Client: How does a small protein grip a surface where oily side chains sit among acids and bases, and every buried charge needs a partner? My target is the DNA starvation/stationary phase protection protein of an unclassified Bdellovibrio, possibly just one domain of it.

Target: MLDPKPTLQRYHENFLGLSSIERIRNADILSNLLSDSYFMLLKTQNCHWNVTGPTFKSLHQLFEEQYKELFKAIDEIAERIRGLGEYTPASFIDFSERSQIKERREHADYMDMLRDLGVSTQIMINRLRDFIRDIDTSEDSVTHDLLVRRLAVHEKNLWMIQSFTS

Starting minibinder, 67 residues: QLTPEEQAYASFKRVMRRLNEENGGVPDIDFEEVYEYFKARLERILGDDIEGFLALMRAFFAELEAQ

Co-folded model of the target and the binder:
Amino acid sequence: MLDPKPTLQRYHENFLGLSSIERIRNADILSNLLSDSYFMLLKTQNCHWNVTGPTFKSLHQLFEEQYKELFKAIDEIAERIRGLGEYTPASFIDFSERSQIKERREHADYMDMLRDLGVSTQIMINRLRDFIRDIDTSEDSVTHDLLVRRLAVHEKNLWMIQSFTS
Amino acid sequence: QLTPEEQAYASFKRVMRRLNEENGGVPDIDFEEVYEYFKARLERILGDDIEGFLALMRAFFAELEAQ
């Protein structure tokens, strides 16, 4: 027997071959990733703008490469949230309420910058593993792939950061 | 910033609220189904405190359904 709801509403409930709970839960997970990513973007820009010391040129370039990659990734994350049929958070208050990444407000020398950014990168990695685990029962392989690709980037970023503090 | 526990509470509430809105309170989306999508995360974050969390969330879900 057909659902008495209009065809468009029925189609929307099964959008992309995903249930409403899958779409809404996965969009919420991505919103947390977006929030963490915005905090990391600003932290990495802070390092790029403010680094000094004997490794200035290489660190200035490393931080630029990392924040530019993050900036492009942020758009991909936000567009996936929209593609799942949900509005994305897009305010600093919303980002702050969702993010586990801590700001560094005090001036730091380059070694302390690297150590702090490394701690934040490790938090990103740990949360990404949790996000992947949280959607493991979902048919949303596109969101899963996005999360895995972000995990790979941040693992490489951590290796690059730690290579300067060794 | 919110603690991981506060974020889990907020996340669960956001998802439940959105499901209620999208489905107009259709009962095929109930508390136990939402819990199953969050179970692994909630158990990691809340451990022994999970019963208190679930009691609060059941009350919240009942309030949403009554609206």

Consultant: It has to match both kinds of chemistry at once. The target offers hydrophobic I21 and I24, acidic D28, E86 and D134, and basic R25, R127 and R133. All structures and outcomes here are computed, not measured.

Client: Would R14L/E22M hurt how this binder sticks?

Consultant: Yes, it's predicted to hurt badly, with no reliable binding arrangement. Binder R14 forms a salt bridge with target D28, and binder E22 with target R23. Hydrophobic replacements can keep neither, which may outweigh relieving the nearby like charges. The starting design remains the current lead.

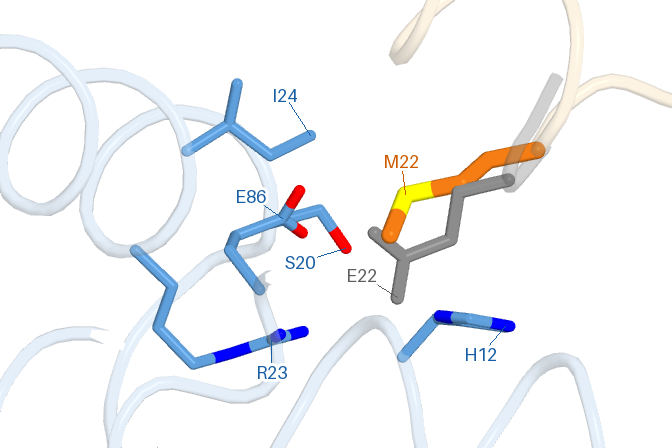
E22M near target S20, R23 and E86, with the old side chain gray, the new one orange and target residues blue. In every panel, a dashed line is a polar contact in that particular model; the discussion ignores those that don't recur across predictions.

Client: Would you expect L19F/E33D/R44M to destabilise the complex?

Consultant: Yes, it is likely much destabilised, and the model cannot place the binder confidently. Binder L19 nestles against target S20, I21 and I24, where a ring may fit poorly. Methionine cannot keep binder R44's salt bridges to target D130 and D134. Binder E33 has no regular partner here.

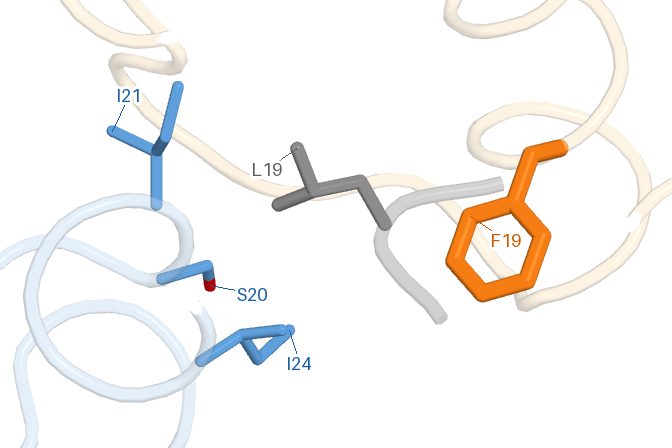
L19F laid onto the earlier pose, near target S20, I21 and I24.

Client: Does Q1N/Q7E/E36Q compromise binding relative to the current lead?

Consultant: Yes, severely in the prediction, which finds no dependable pose. Binder Q1 and Q7 hydrogen-bond to the target backbone between E97 and I101. Glutamate lacks glutamine's side-chain donor, so that network may suffer. Binder E36 makes no lasting contact.

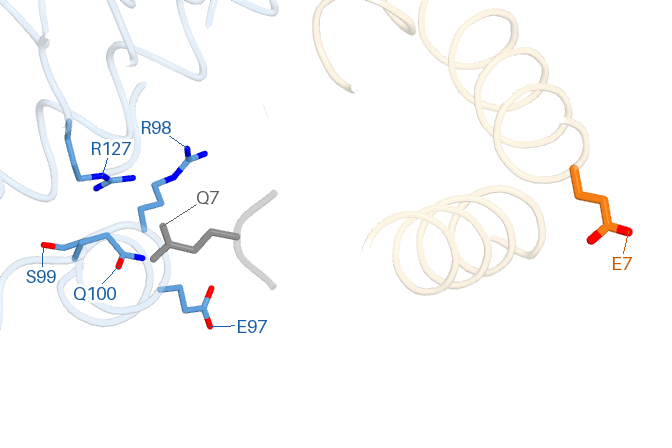
Q7E laid onto the earlier pose, near target E97, R98, S99, Q100 and R127.

Client: Would T3Y/Q7E hurt the binder's grip?

Consultant: Yes, it's predicted to hurt a great deal. Binder T3 only grazes target Q100, whereas Y3 reaches target F131 and D134. Binder E7 trades its hydrogen-bond network for a salt bridge with target R127. But the binder moves, losing contacts with target E97, K102 and D130, and the gains apparently don't compensate.

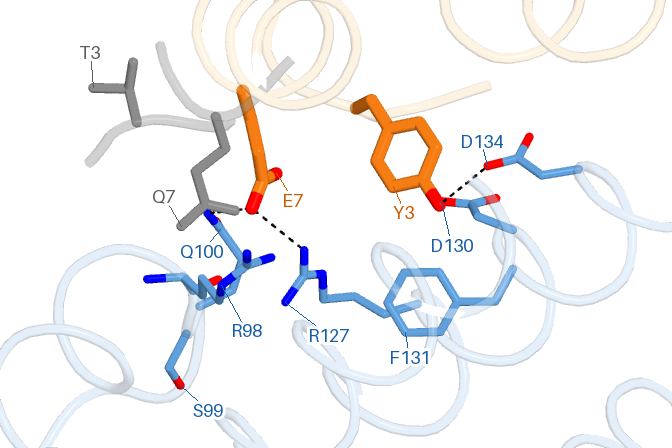
T3Y/Q7E near target Q100, R127, F131 and D134.

Client: Would you expect Q1N/A40P/F53M to destabilise the complex?

Consultant: No, the complex is likely stabilised, and this variant becomes the current lead. Binder N1 engages target Q100, where Q1 reached S99, I101 and K102. The binder resettles, bringing its V15 against target R25 and its E33 against target I21, while its Q7 releases the backbone of target E97 and R98. Positions 40 and 53 have no steady target contact, and no single mutation can take the credit.

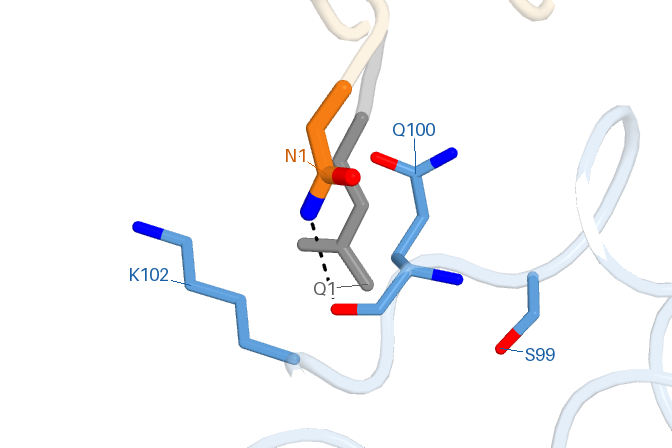
Q1N near target S99, Q100 and K102, with the old binder laid onto the new pose.

Client: Does Q7E/E22P compromise binding relative to that lead?

Consultant: No, it's a predicted improvement, and both mutations join the current lead. Binder position 7 turns its hydrogen bond with target R127 into a salt bridge. Perhaps glutamate suits it now that there are fewer backbone bonds to lose. P22 gives up contacts with target R10, S20 and R23, but removes a negative charge near target E86 and may stiffen the loop. Binder I29 and F38 gain contact with target I21 and R25, respectively.

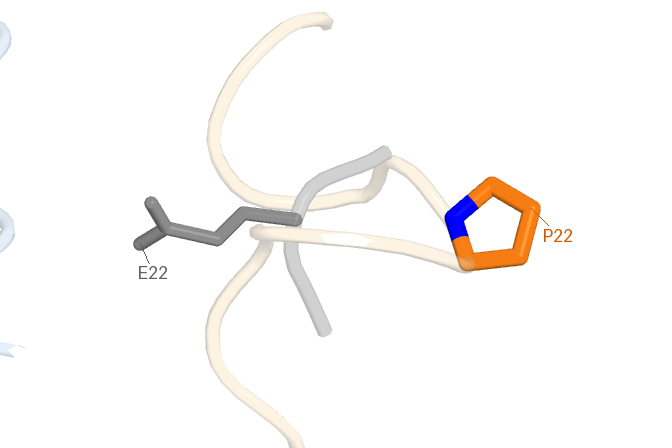
E22P, with the old binder laid onto the new pose and no target residue close enough to draw.

Client: Would R18T/V26Y/Y37W hurt how it sticks?

Consultant: Yes, it's predicted to hurt considerably. Binder T18 still touches target I24 but loses arginine's salt bridge to target E86. Binder W37 reaches target S138 but drops tyrosine's hydrogen bond to target S19. Binder Y26 adds contact with target R10 and S20, yet extra aromatic surface seems a poor exchange for those polar bonds.

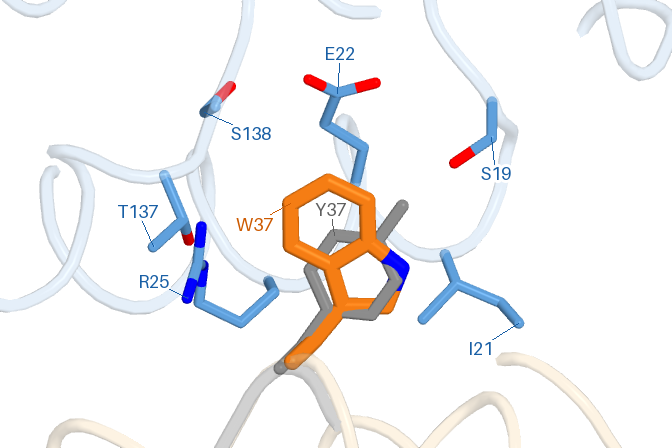
Y37W near target S19, I21, E22, R25 and S138.

Client: Would you expect E7K/V15A/E33M to destabilise the complex?

Consultant: Yes, likely by a wide margin, with no trustworthy pose left. Lysine puts a positive charge where binder E7 pairs with target R127. Alanine shrinks binder V15, which rests on target I24, R25 and D28. Either could be costly, and binder E33's contact with target I21 is altered too.

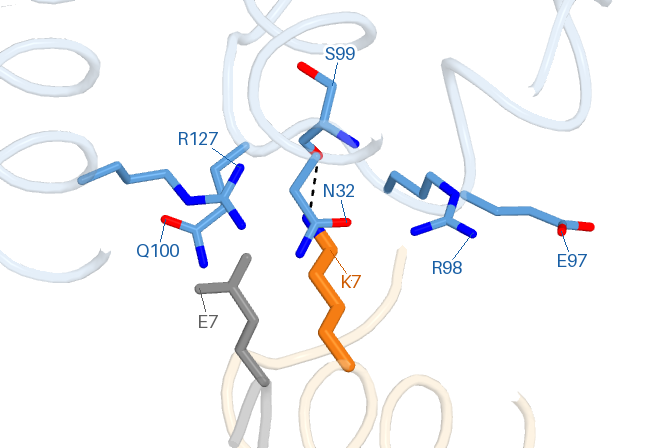
E7K near target R98, Q100 and R127.

Client: Does P22E/G25S/E36Q compromise binding?

Consultant: Yes, heavily in the model, which settles on no clear arrangement. None of these binder positions steadily touches the target in the current lead, so contacts don't explain it. Replacing both proline and glycine might reshape the loop.

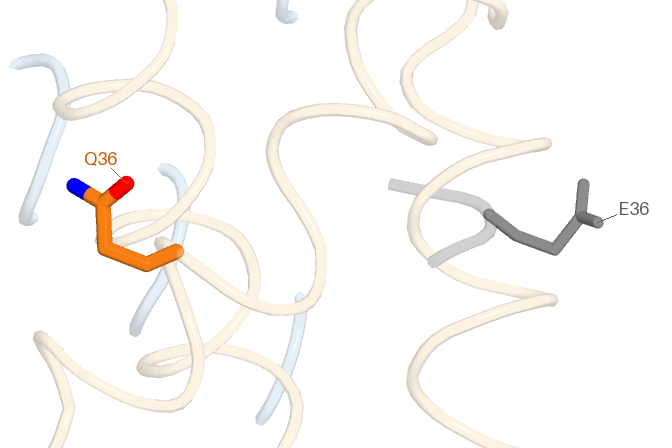
E36Q laid onto the earlier pose, with no target residue close enough to draw.

Client: Would F38Y/R41M/R44Y hurt its hold on the target?

Consultant: Yes, it's predicted to hurt greatly, leaving no convincing pose. Binder R41 and R44 both form salt bridges with target D134, and neither replacement carries a charge. Binder F38, which leans on target R25, also acquires a hydroxyl. Leaving the aspartate unpartnered is a plausible cause.

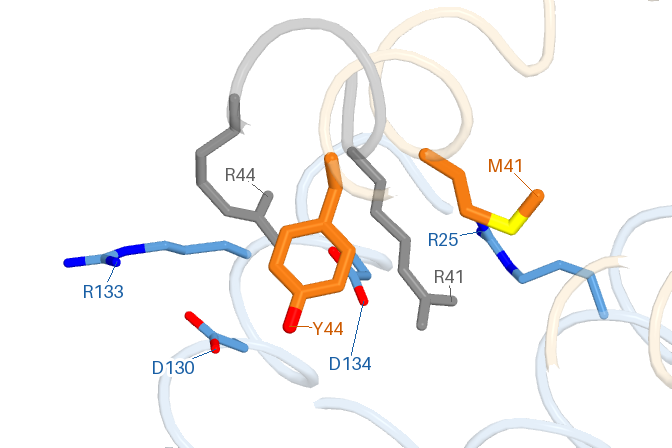
R41M/R44Y laid onto the earlier pose, near target D130, R133 and D134.

Client: Would you expect R17E/P22E/F61H to destabilise the complex?

Consultant: Yes, it is likely strongly destabilised, with the binder's placement uncertain. None of these binder residues has a regular target partner. The added negative charge might disfavor approach to target D28 and E86, or histidine might disturb the binder's fold, but both are guesses.

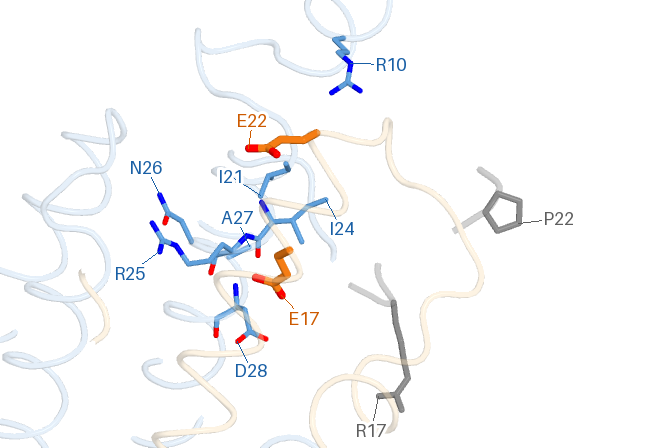
R17E/P22E laid onto the earlier pose, near target R10, I21, I24 and D28.

Client: Does I29L/E33D/R44Q compromise binding?

Consultant: Yes, the predicted loss is large. Binder L29 keeps contact with target I21, but the shorter D33 hardly reaches it. Binder Q44 hydrogen-bonds to target R133, replacing a like-charge pairing, yet surrenders the salt bridge to target D134. Binder R41 picks up target D130, apparently too little to offset this and the contacts lost with target S19, I24 and Q100.

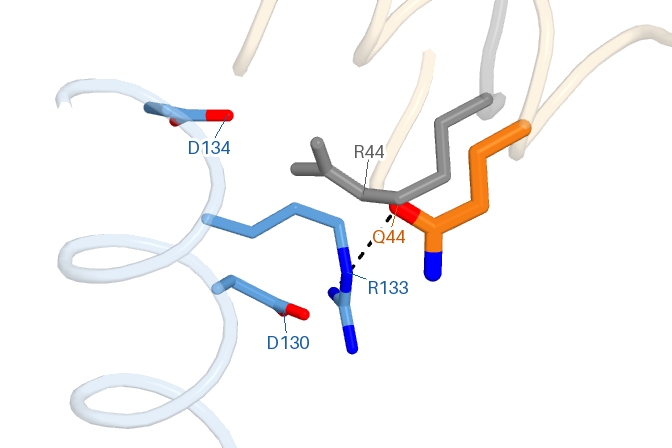
R44Q near target D130, R133 and D134.

Client: Would N20R/L54E hurt how it sticks?

Consultant: No, likely no real effect. Neither binder position steadily meets the target, before or after. Binder V15 slips off target R25 and binder E33 off target I21, suggesting those contacts are dispensable. The current lead stays unchanged.

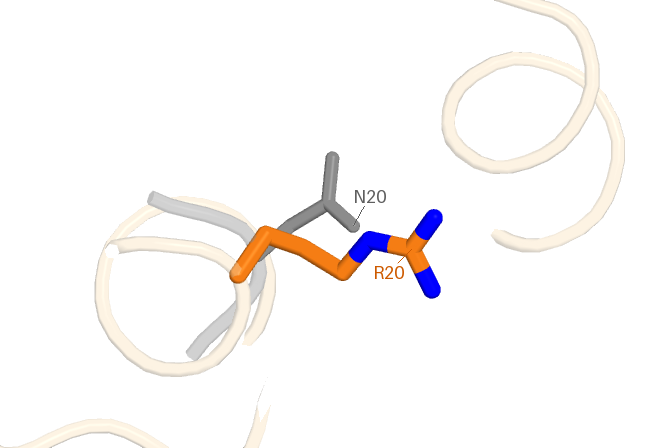
N20R, with no target residue close enough to draw.

Client: Would you expect N1M/Y37Q/A62R to destabilise the complex?

Consultant: No, stability likely stays about the same, so these aren't carried forward. Binder M1 trades a hydrogen bond to target Q100 for packing against Q100 and K102. Binder Q37 still lies along target I21, E22 and R25, and hydrogen-bonds to R25 in place of S19, so a ring seems optional there. Binder position 62 stays out of contact.

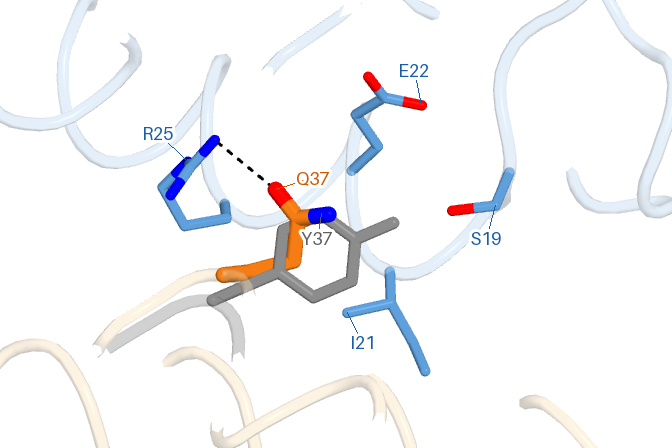
Y37Q near target S19, I21, E22 and R25.

Client: Does E33R/R41K/R44Y compromise binding?

Consultant: Yes, sharply in the prediction, and no credible pose emerges. Binder K41 keeps a positive charge, but Y44 cannot keep arginine's salt bridge with target D134. The charge also reverses at binder position 33, beside target I21. Lysine's own effect can't be separated out.

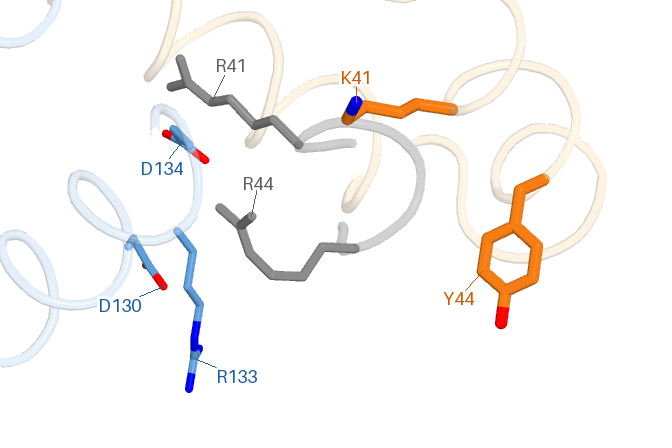
R41K/R44Y laid onto the earlier pose, near target D130, R133 and D134.

Client: Would N1Q/E7Q/M16L hurt its grip?

Consultant: Yes, it's predicted to hurt a lot. The restored glutamines regain their hydrogen bonds to the target backbone between E97 and I101, but the salt bridge to target R127 goes. The binder shifts, and its V15, I29 and E33 lose contacts with target R25 and I21. Binder position 16 stays off the interface. Those backbone bonds may favor a poorer overall placement.

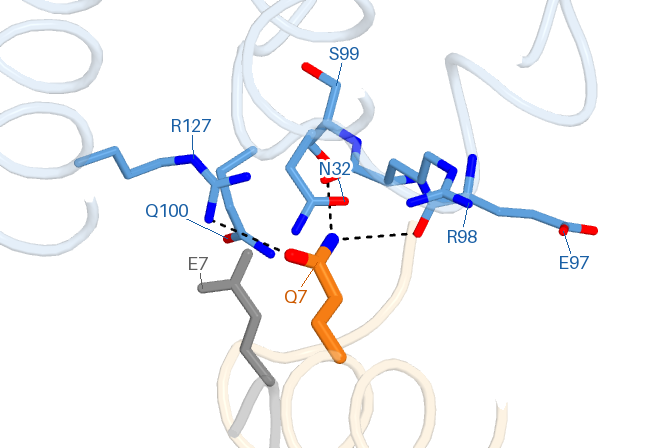
E7Q near target E97, R98, S99, Q100 and R127.

Client: Would you expect R17E/P22E to destabilise the complex?

Consultant: Yes, it is likely much destabilised, with no well-defined pose. So the earlier loss doesn't require F61H. Neither binder position has a steady contact to lose, which suggests charge or loop shape. Every variant combining binder E7 and E22 fares poorly in the model, though each carries other changes.

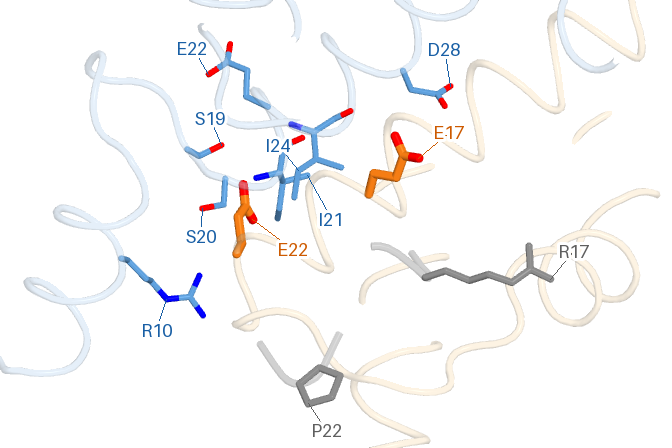
R17E/P22E laid onto the earlier pose, near target R10, S20, I24 and D28.

Client: Does E7Q/V26L/F38I compromise binding?

Consultant: Yes, the model shows a large loss. Binder Q7 touches target Q100 and hydrogen-bonds to R127, without the charge pairing. Binder I38 loses phenylalanine's contact with target R25, while binder L26 finds target Y11 as the pose moves. The losses at R127 and R25 could both contribute.

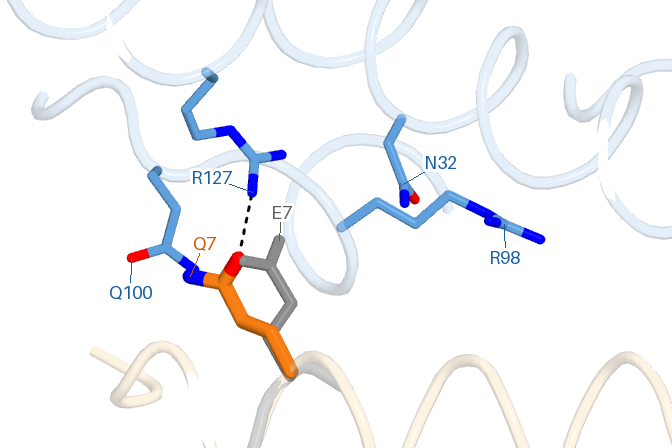
E7Q near target R98, Q100 and R127.

Client: Which design comes out best overall?

Consultant: The current lead, carrying Q1N/Q7E/E22P/A40P/F53M. It is predicted to bind far better than the start, with a confidently modelled interface.

Final sequence: NLTPEEEAYASFKRVMRRLNEPNGGVPDIDFEEVYEYFKPRLERILGDDIEGMLALMRAFFAELEAQ

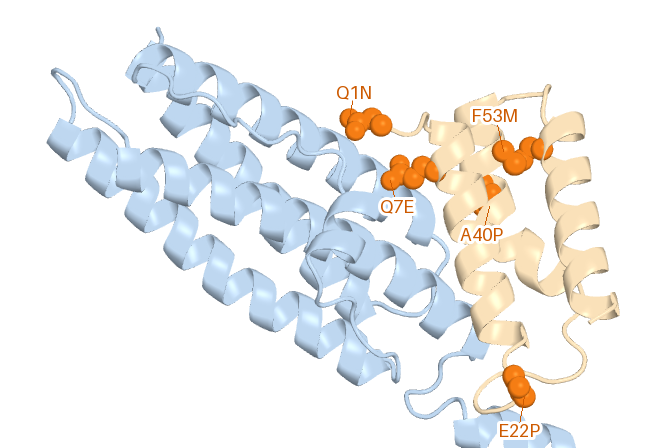
The final complex, with the target pale blue, the binder pale orange and side chains that differ from the start as orange spheres.

Client: What does this target want from a binder?

Consultant: The predictions favor compact hydrophobic contacts flanked by matched charges. Binder V15, L19 and I29 cover target I21 and I24, while binder Y37 and F38 lie against target R25. Around them, binder R14 pairs with target D28, R18 with target E86, and R41 and R44 with target D134. Binder E7 pairs with target R127, an arrangement favored only alongside P22 and the earlier mutations.

There seems to be room for methionine at binder position 1 and glutamine at 37. The predictions disfavor variants that strip those arginines, put a positive charge opposite target R127, shrink V15, enlarge L19 or return glutamate to position 22 of the lead. Because the mutations come in groups, each of these single-position preferences remains an inference.